Tuning a nanobody against SecB

The target is SecB from Eubacteriales, a chaperone involved in protein export. The site is mostly a surface of strands, with an adjoining loop.

Target sequence: MRITTNYESPLVLKNIMITDGIFKRTEDSLENVELRVNVAHNIEQLSEVEYKITLELSVADPEGKLSVFVKGMAVFETEQENKMLIERNTIAIMFPYFRSYVSTLTTQPGMTPIVLPAMNIVAMLAQKNE

Starting nanobody: QVQLQESGGGLVQAGGSLRLSCAAAGRTSNILMMGWFRQAPGKEREFVGTMFLGGSSTYYADSVKGRFIISRDNAKNTVYLQMNSLKPEDTAVYYCAAEDPYDNNYDVFQYWGQGTQVTVSS

Predicted starting complex, target first:
């Protein structure tokens, strides 16, 4: 069986997985906790058209009442060598998967699940490139 | 697995300044944040400030905001607490703490130093 489409994408997500999901909290109340989000990534070119992106997402408060850490990877394929397309688009494509996993990790007794807001991924990544 | 050592405590007059250091040794590659806490006699330990190492973002308790500054040495796993405009109520034992998400412990800050005494005379 074959599926064909008239809507081709120049950037194909081949594989995505979460490799680490870690939740820690104290017994303190989480009301009024201010959470900070930090993102780190790495891009590895596997071939002319295949790129592996590793993403680490940390959601924690500075007082140490709650810490959530998620790590994962994805493989993307392009039609031809195109590092710019990869650098500009892949984190934004991966982020919803990580947001969903954070909500899953925080769906439990004694807290309201964390739903990360829409974020300007390009601006956030530009701040880390100094 | 991670050892923290504070230094720099001592006696200082009100209005003065003091800089504390916290050196981290051991398996430090996964530390996400390092912070400072303090405990005065007869009181619960309280938050002072924290630095997230991934971007050097800092956050402070309201009682010290504007007077205390956390910084780090990029070449070393050392964070500093610069304490300015010190008040007698800042008198406490100051502790350094660190968070490593891969540690099997359920606490957020798993690693603690032994503490350093800061005494502010009036």
């Amino acid at each position: 069986m074959r599926i064909t489409t008239n809507y081709e994408s120049p950037l194909v997500l081949k594989n995505i997985m979460i490799t680490d999901g870690i939740f820690k909290r104290t017994e303190d109340s989480l009301e009024n906790v201010e959470l900070r989000v930090n993102v780190a990534h790495n891009i590895e070119q596997l071939s002319e058209v295949e790129y592996k992106i590793t993403l680490e997402l940390s959601v924690a408060d500075p007082e140490g009442k709650l810490s959530v850490f998620v790590k994962g990877m994805a493989v993307f394929e392009t039609e031809q060598e195109n590092k710019m397309l990869i650098e500009r688009n892949t984190i934004a494509i991966m982020f919803p998967y990580f947001r969903s996993y954070v909500s899953t990790l925080t769906t439990q007794p004694g807290m309201t699940p964390i739903v990360l807001p829409a974020m300007n991924i390009v601006a956030m990544l530009a701040q880390k490139n100094e | 697995q991670v050892q923290l050592q504070e230094s720099g405590g001592g006696l200082v007059q009100a209005g003065g300044s003091l800089r504390l250091s916290c050196a981290a040794a051991g398996r430090t590659s996964n530390i996400l944040m390092m912070g400072w806490f303090r405990q005065a006699p007869g009181k619960e330990r309280e938050f002072v400030g924290t630095m997230f190492l991934g971007g050097s973002s800092t956050y402070y308790a309201d009682s010290v905001k504007g007077r205390f500054i956390i910084s780090r040495d990029n070449a070393k796993n050392t964070v500093y607490l610069q304490m300015n405009s010190l008040k007698p109520e800042d008198t406490a034992v100051y502790y350094c703490a660190a968070e490593d998400p891969y540690d099997n412990n359920y606490d957020v800050f798993q690693y603690w130093g032994q503490g350093t005494q800061v005494t502010v005379s009036s």

Numbering runs sequentially along each chain rather than following an antibody scheme, and all mutations are in the nanobody. Every structure and binding effect here is computed, not measured.

At the start, the nanobody's CDR2 and framework Phe47 meet the target around Arg36, Pro62 and Glu63. CDR3 reaches SecB's Ile22, Lys24, Gly64, Ser67 and Phe69, the last also touched by Leu32 of CDR1. Each variant is built on the current lead, initially this design, and compared with it.

Introduce T50I and Y59L, both in CDR2, and what you get is a predicted decline in binding. In the lead, Thr50 hydrogen-bonds to the backbone of SecB's Pro62 and packs against that residue, while Tyr59 rests on the target's Arg36 and Pro62. The variant has no reliable pose. Isoleucine lacks threonine's hydroxyl, which may matter, but either mutation could be responsible.

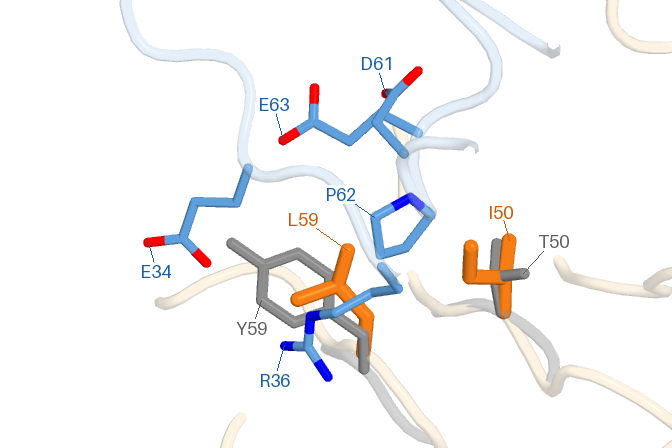
T50I and Y59L laid onto the earlier pose near SecB's Arg36 and Pro62, with old side chains gray, new ones orange and target residues blue. In every panel, a dashed line is a polar contact in that particular model; the text follows the consensus of the predictions, so the two can differ.

Pairing T50M with P101V in CDR3 is worth a look, because it is predicted to impair binding. Met50 only grazes SecB's Asp61 and Pro62, without threonine's hydrogen bond. Val101 keeps proline's contacts with the target's Phe69 and Lys24 and adds Ile22, while packing is rearranged elsewhere. Suspicion falls on position 50, though this pair cannot prove it.

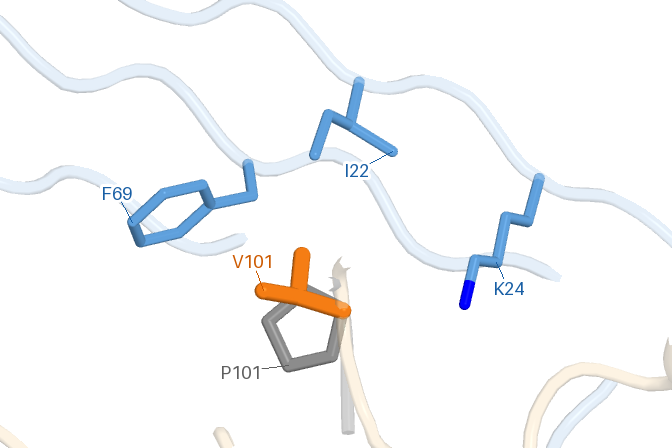
P101V beside SecB's Ile22, Lys24 and Phe69.

Consider Q110N in CDR3, which improves modelled binding and becomes the current lead. The amide side chain is shortened by a carbon, and old and new alike only brush SecB's Lys24. Neighboring Phe109 gains packing on the target's Glu63, while Pro101 loses its backbone hydrogen bond to Lys24. The benefit may be indirect, through how the loop settles.

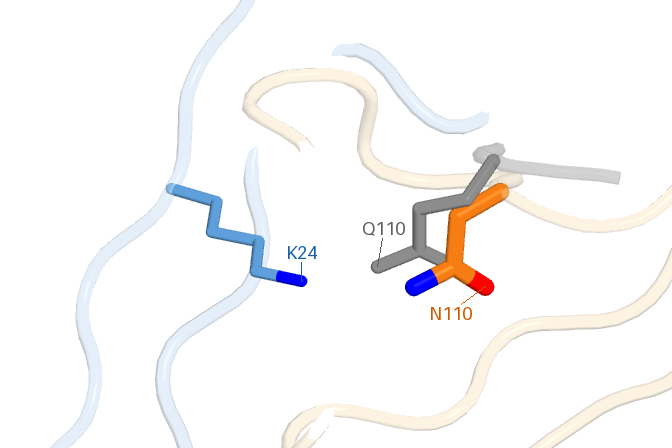
Q110N near SecB's Lys24.

Set G54S in CDR2 and N104P in CDR3 against the current lead, and the predicted advantage goes to the lead. Neither original residue has a stable target contact here. Ser54 just reaches SecB's Asn38, Pro104 makes no lasting contact, and Phe109 slips off the target's Glu63. Both mutations restrict backbone freedom, so either might disturb its loop.

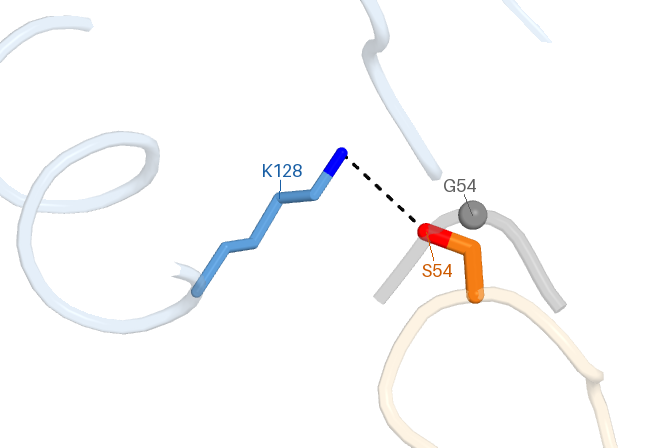
G54S with SecB's Lys128.

Introduce V108I and N110W in CDR3 and computed binding declines. Val108 nestles against SecB's Lys24, Gly64, Leu66 and Ser67, but Ile108 holds no steady contact, and the pose shifts. Trp110 lands on the target's Glu63 and Gly64, Phe109 trades Glu63 for Lys24, and the nanobody's Glu99 gains a salt bridge to Lys24. The added bulk seems to displace a good fit.

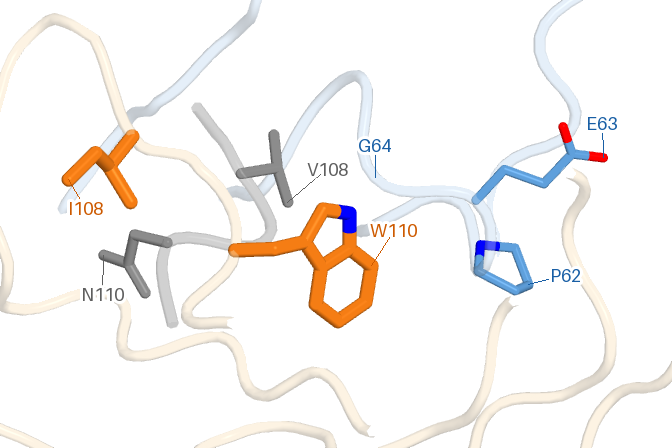
V108I and N110W near SecB's Pro62, Glu63 and Gly64, with the old binder laid onto the new pose.

P101A deserves a look, because it leaves predicted binding about where it was. Alanine packs on SecB's Phe69 as proline does, and Glu99 picks up a salt bridge to the target's Lys24. A small nonpolar side chain appears sufficient here, even without proline's ring. The lead keeps Pro101.

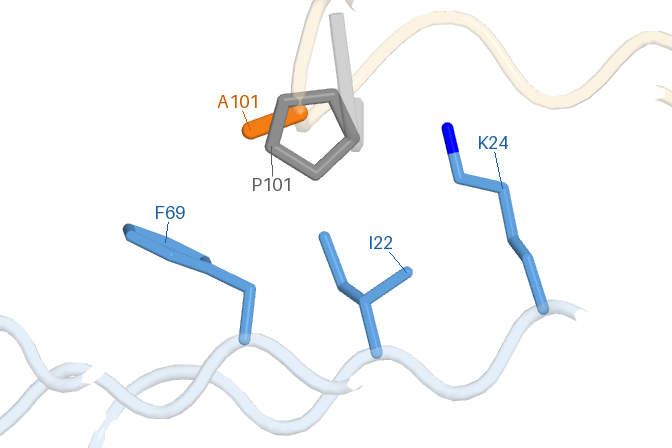
P101A beside SecB's Ile22, Lys24 and Phe69.

Consider T50A with Y102D in CDR3, which is expected to make binding far worse. Tyr102 normally hydrogen-bonds to SecB's Asp20 and lies across Asp20, Ile22 and Phe69. Aspartate would remove that aromatic cover and put negative charge near the target's own, while Ala50 has no hydroxyl to offer Pro62. No dependable pose emerges, and the blame cannot be divided.

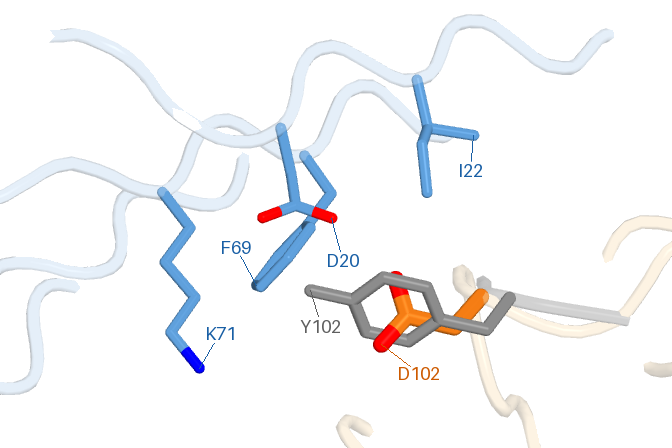
Y102D among SecB's Asp20, Ile22, Phe69 and Lys71.

Y59V plus D103V in CDR3 versus the current lead: predicted advantage to the variant, and both mutations carry forward. Val59 keeps tyrosine's packing on SecB's Pro62 but gives up its hydrogen bond and packing with Arg36. Val103 retains aspartate's bond to the target's Lys24, which uses the nanobody's backbone and so needs no acidic side chain. The contacts don't explain the gain, and neither mutation can claim it alone.

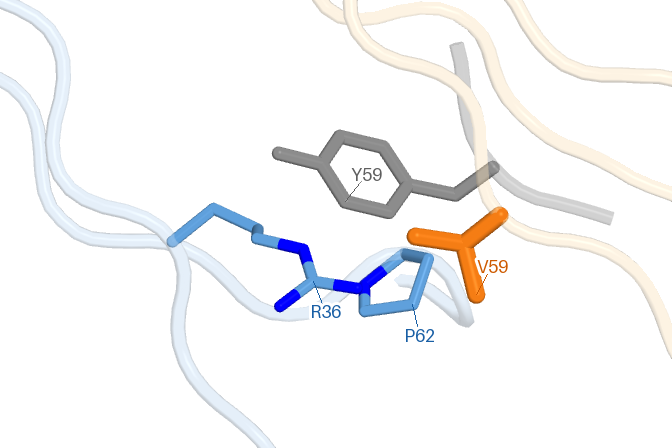
Y59V beside SecB's Arg36 and Pro62.

Make the N110L mutation and the result is a drop in predicted binding. Asparagine's faint touch on SecB's Lys24 disappears, although the nanobody's Glu99 gains a salt bridge and Asp100 a backbone hydrogen bond to that lysine. These contacts don't account for the decline. Perhaps a short polar side chain better suits this end of CDR3.

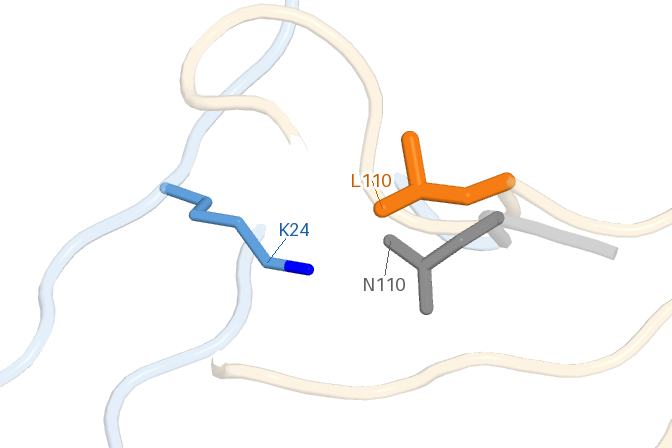
N110L near SecB's Lys24.

F52Y in CDR2 is worth examining, because it severely impairs modelled binding. Phe52 packs against SecB's Arg36, Ala60, Asp61 and Pro62, whereas Tyr52 keeps only Ala60. The sole chemical difference is a hydroxyl, which suggests a snug spot with no room or hydrogen-bonding partner for it.

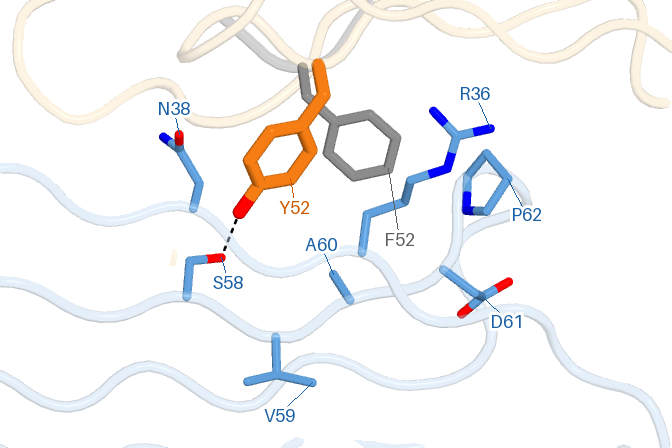
F52Y among SecB's Arg36, Asn38, Ala60, Asp61 and Pro62.

Take G55T in CDR2 with P101G, a combination predicted to worsen binding greatly. In the lead, Gly55 has no consistent target contact and Pro101 rests on SecB's Phe69. The variant cannot be placed with confidence. Unlike the tolerated alanine, Gly101 offers no side chain for packing and may loosen CDR3, but a branched threonine could equally strain CDR2.

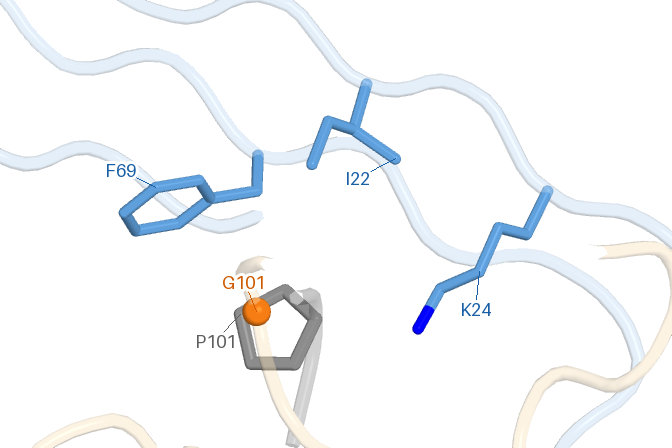
P101G beside SecB's Ile22, Lys24 and Phe69.

Between V108Q and the current lead, the computed advantage lies with the lead, by a wide margin. Valine sits against SecB's Gly64, Leu66 and Ser67, while glutamine yields no trustworthy pose. Longer and more polar, it probably fits poorly where a compact hydrophobic group lies close to the target. That agrees with the contacts lost by Ile108.

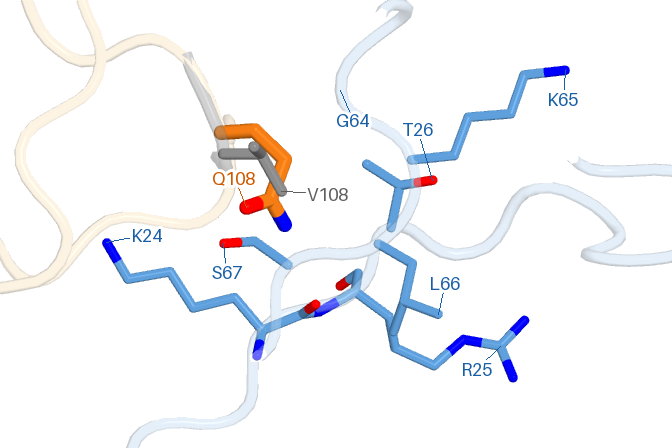
V108Q near SecB's Lys24, Gly64, Leu66 and Ser67.

Introduce T50S and you get weaker predicted binding. Serine preserves the hydrogen bond to the backbone of SecB's Pro62 but loses the packing, and new contact between the nanobody's Met33 and Pro62 does not make up for it. Threonine's methyl group therefore seems to matter, which the hydroxyl alone cannot replace.

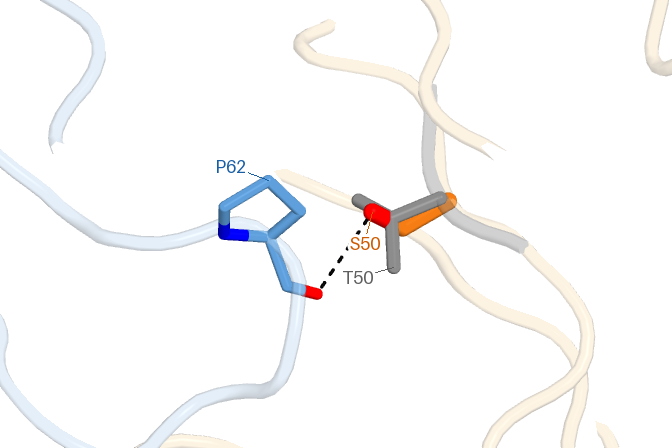
T50S beside SecB's Pro62.

G54R merits a look, because it improves predicted binding, and it joins the current lead. By this stage Gly54 makes a backbone hydrogen bond to SecB's Lys128. Arginine keeps it, packs on the target's Ala40 and forms a salt bridge with Glu56. Its length and positive charge likely let it reach an acidic partner that glycine, or the serine tried earlier, cannot.

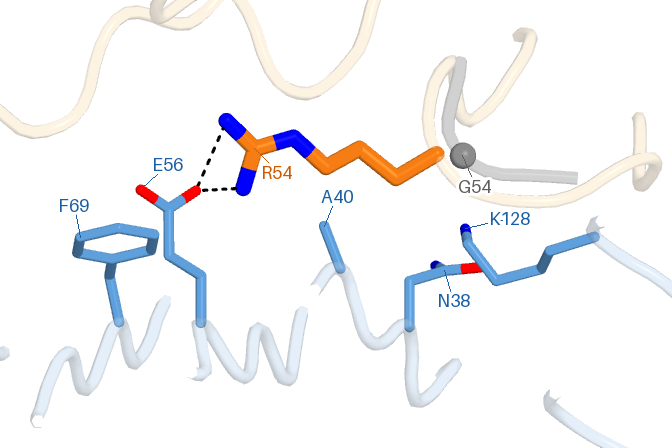
G54R among SecB's Asn38, Ala40, Glu56 and Lys128.

Consider the reversion V59Y together with F109Y in CDR3, which worsens binding in the model. Tyr59 regains packing on SecB's Arg36 alongside Pro62. Tyr109 keeps phenylalanine's contacts with the target's Glu63 and Gly64 and adds a hydrogen bond to the Pro62 backbone. Meanwhile Thr50 loses its bond to that backbone, and Gly55 its backbone bond to SecB's Asn38. The new hydroxyl may compete with Thr50, though the reversion could also contribute.

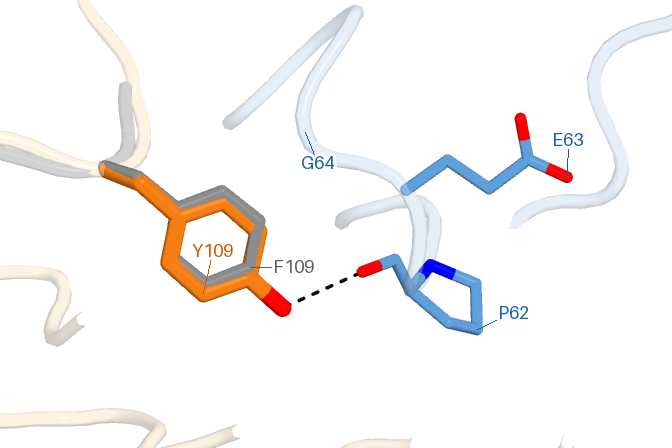
F109Y beside SecB's Pro62, Glu63 and Gly64.

S57N in CDR2 versus the current lead is roughly a tie in predicted binding. Serine hardly reaches SecB's Arg36, whereas asparagine packs against it and forms a hydrogen bond. However, Gly55 loses its backbone bond to the target's Asn38, so gain and loss may cancel. Ser57 stays.

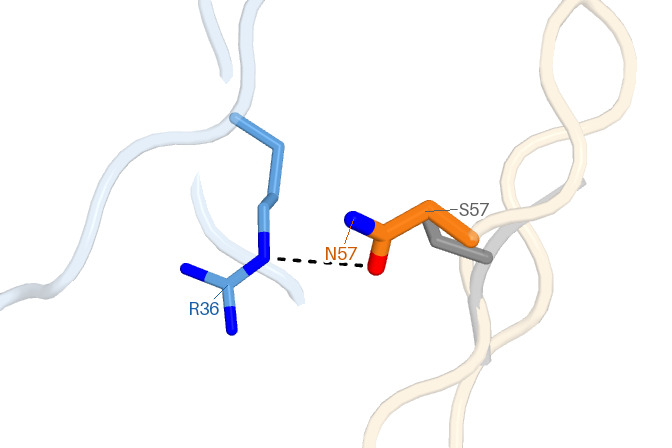
S57N beside SecB's Arg36.

Combine S57N with Y106K in CDR3 and what you get is a fall in expected binding. This time Asn57 packs on SecB's Arg36 and Asn38 without the hydrogen bond. Tyr106 has no persistent target contact, and Lys106 skims the target's Arg25. Since S57N alone is about neutral, the lysine is the likelier cause, perhaps through charge repulsion or a lost role for tyrosine in supporting the loop.

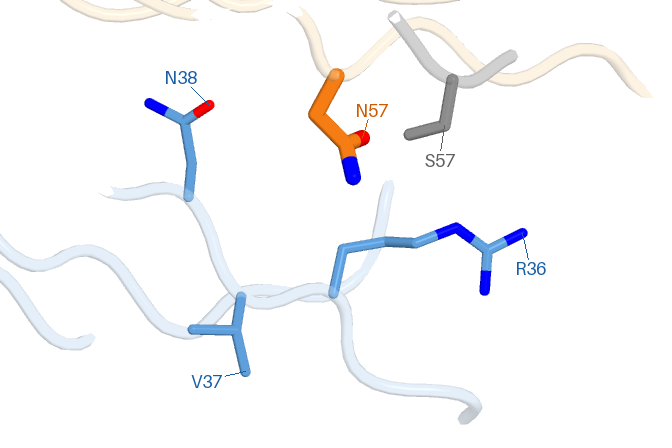
S57N near SecB's Arg36, Val37 and Asn38.

The best design overall carries G54R, Y59V, D103V and Q110N. Its predicted binding is far better than the starting nanobody's, and its interface is modelled with confidence.

Final nanobody: QVQLQESGGGLVQAGGSLRLSCAAAGRTSNILMMGWFRQAPGKEREFVGTMFLRGSSTVYADSVKGRFIISRDNAKNTVYLQMNSLKPEDTAVYYCAAEDPYVNNYDVFNYWGQGTQVTVSS

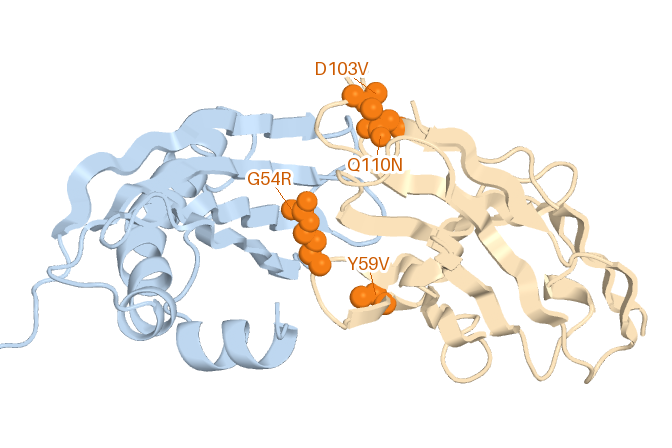
The final complex, with SecB pale blue, the nanobody pale orange and side chains that differ from the start as orange spheres.

The predictions favor a close fit around SecB's Pro62 and the loop that follows it. On the nanobody, that means threonine at 50 for both hydrogen bonding and packing, phenylalanine at 52, and a compact hydrophobic valine at 108. Phe47, Val59 and Phe109 complete the cover, and arginine at 54 extends the interface to the target's Glu56.

Over SecB's Ile22 and Phe69, the favored design keeps tyrosine at 102, although that residue was never changed alone, and a small nonpolar residue at 101, either proline or alanine. Position 103 holds the target's Lys24 through its backbone, and 110 does best with asparagine despite scarcely touching SecB.

The clearest things to avoid, by these predictions, are a hydroxyl on the ring at 52, a long polar side chain at 108, trimming Thr50 to serine and leucine at 110. Paired mutations also cast doubt on aspartate at 102, glycine at 101, tyrosine at 109 and lysine at 106. An extra hydrogen bond or salt bridge appears most useful when the existing fit survives around it.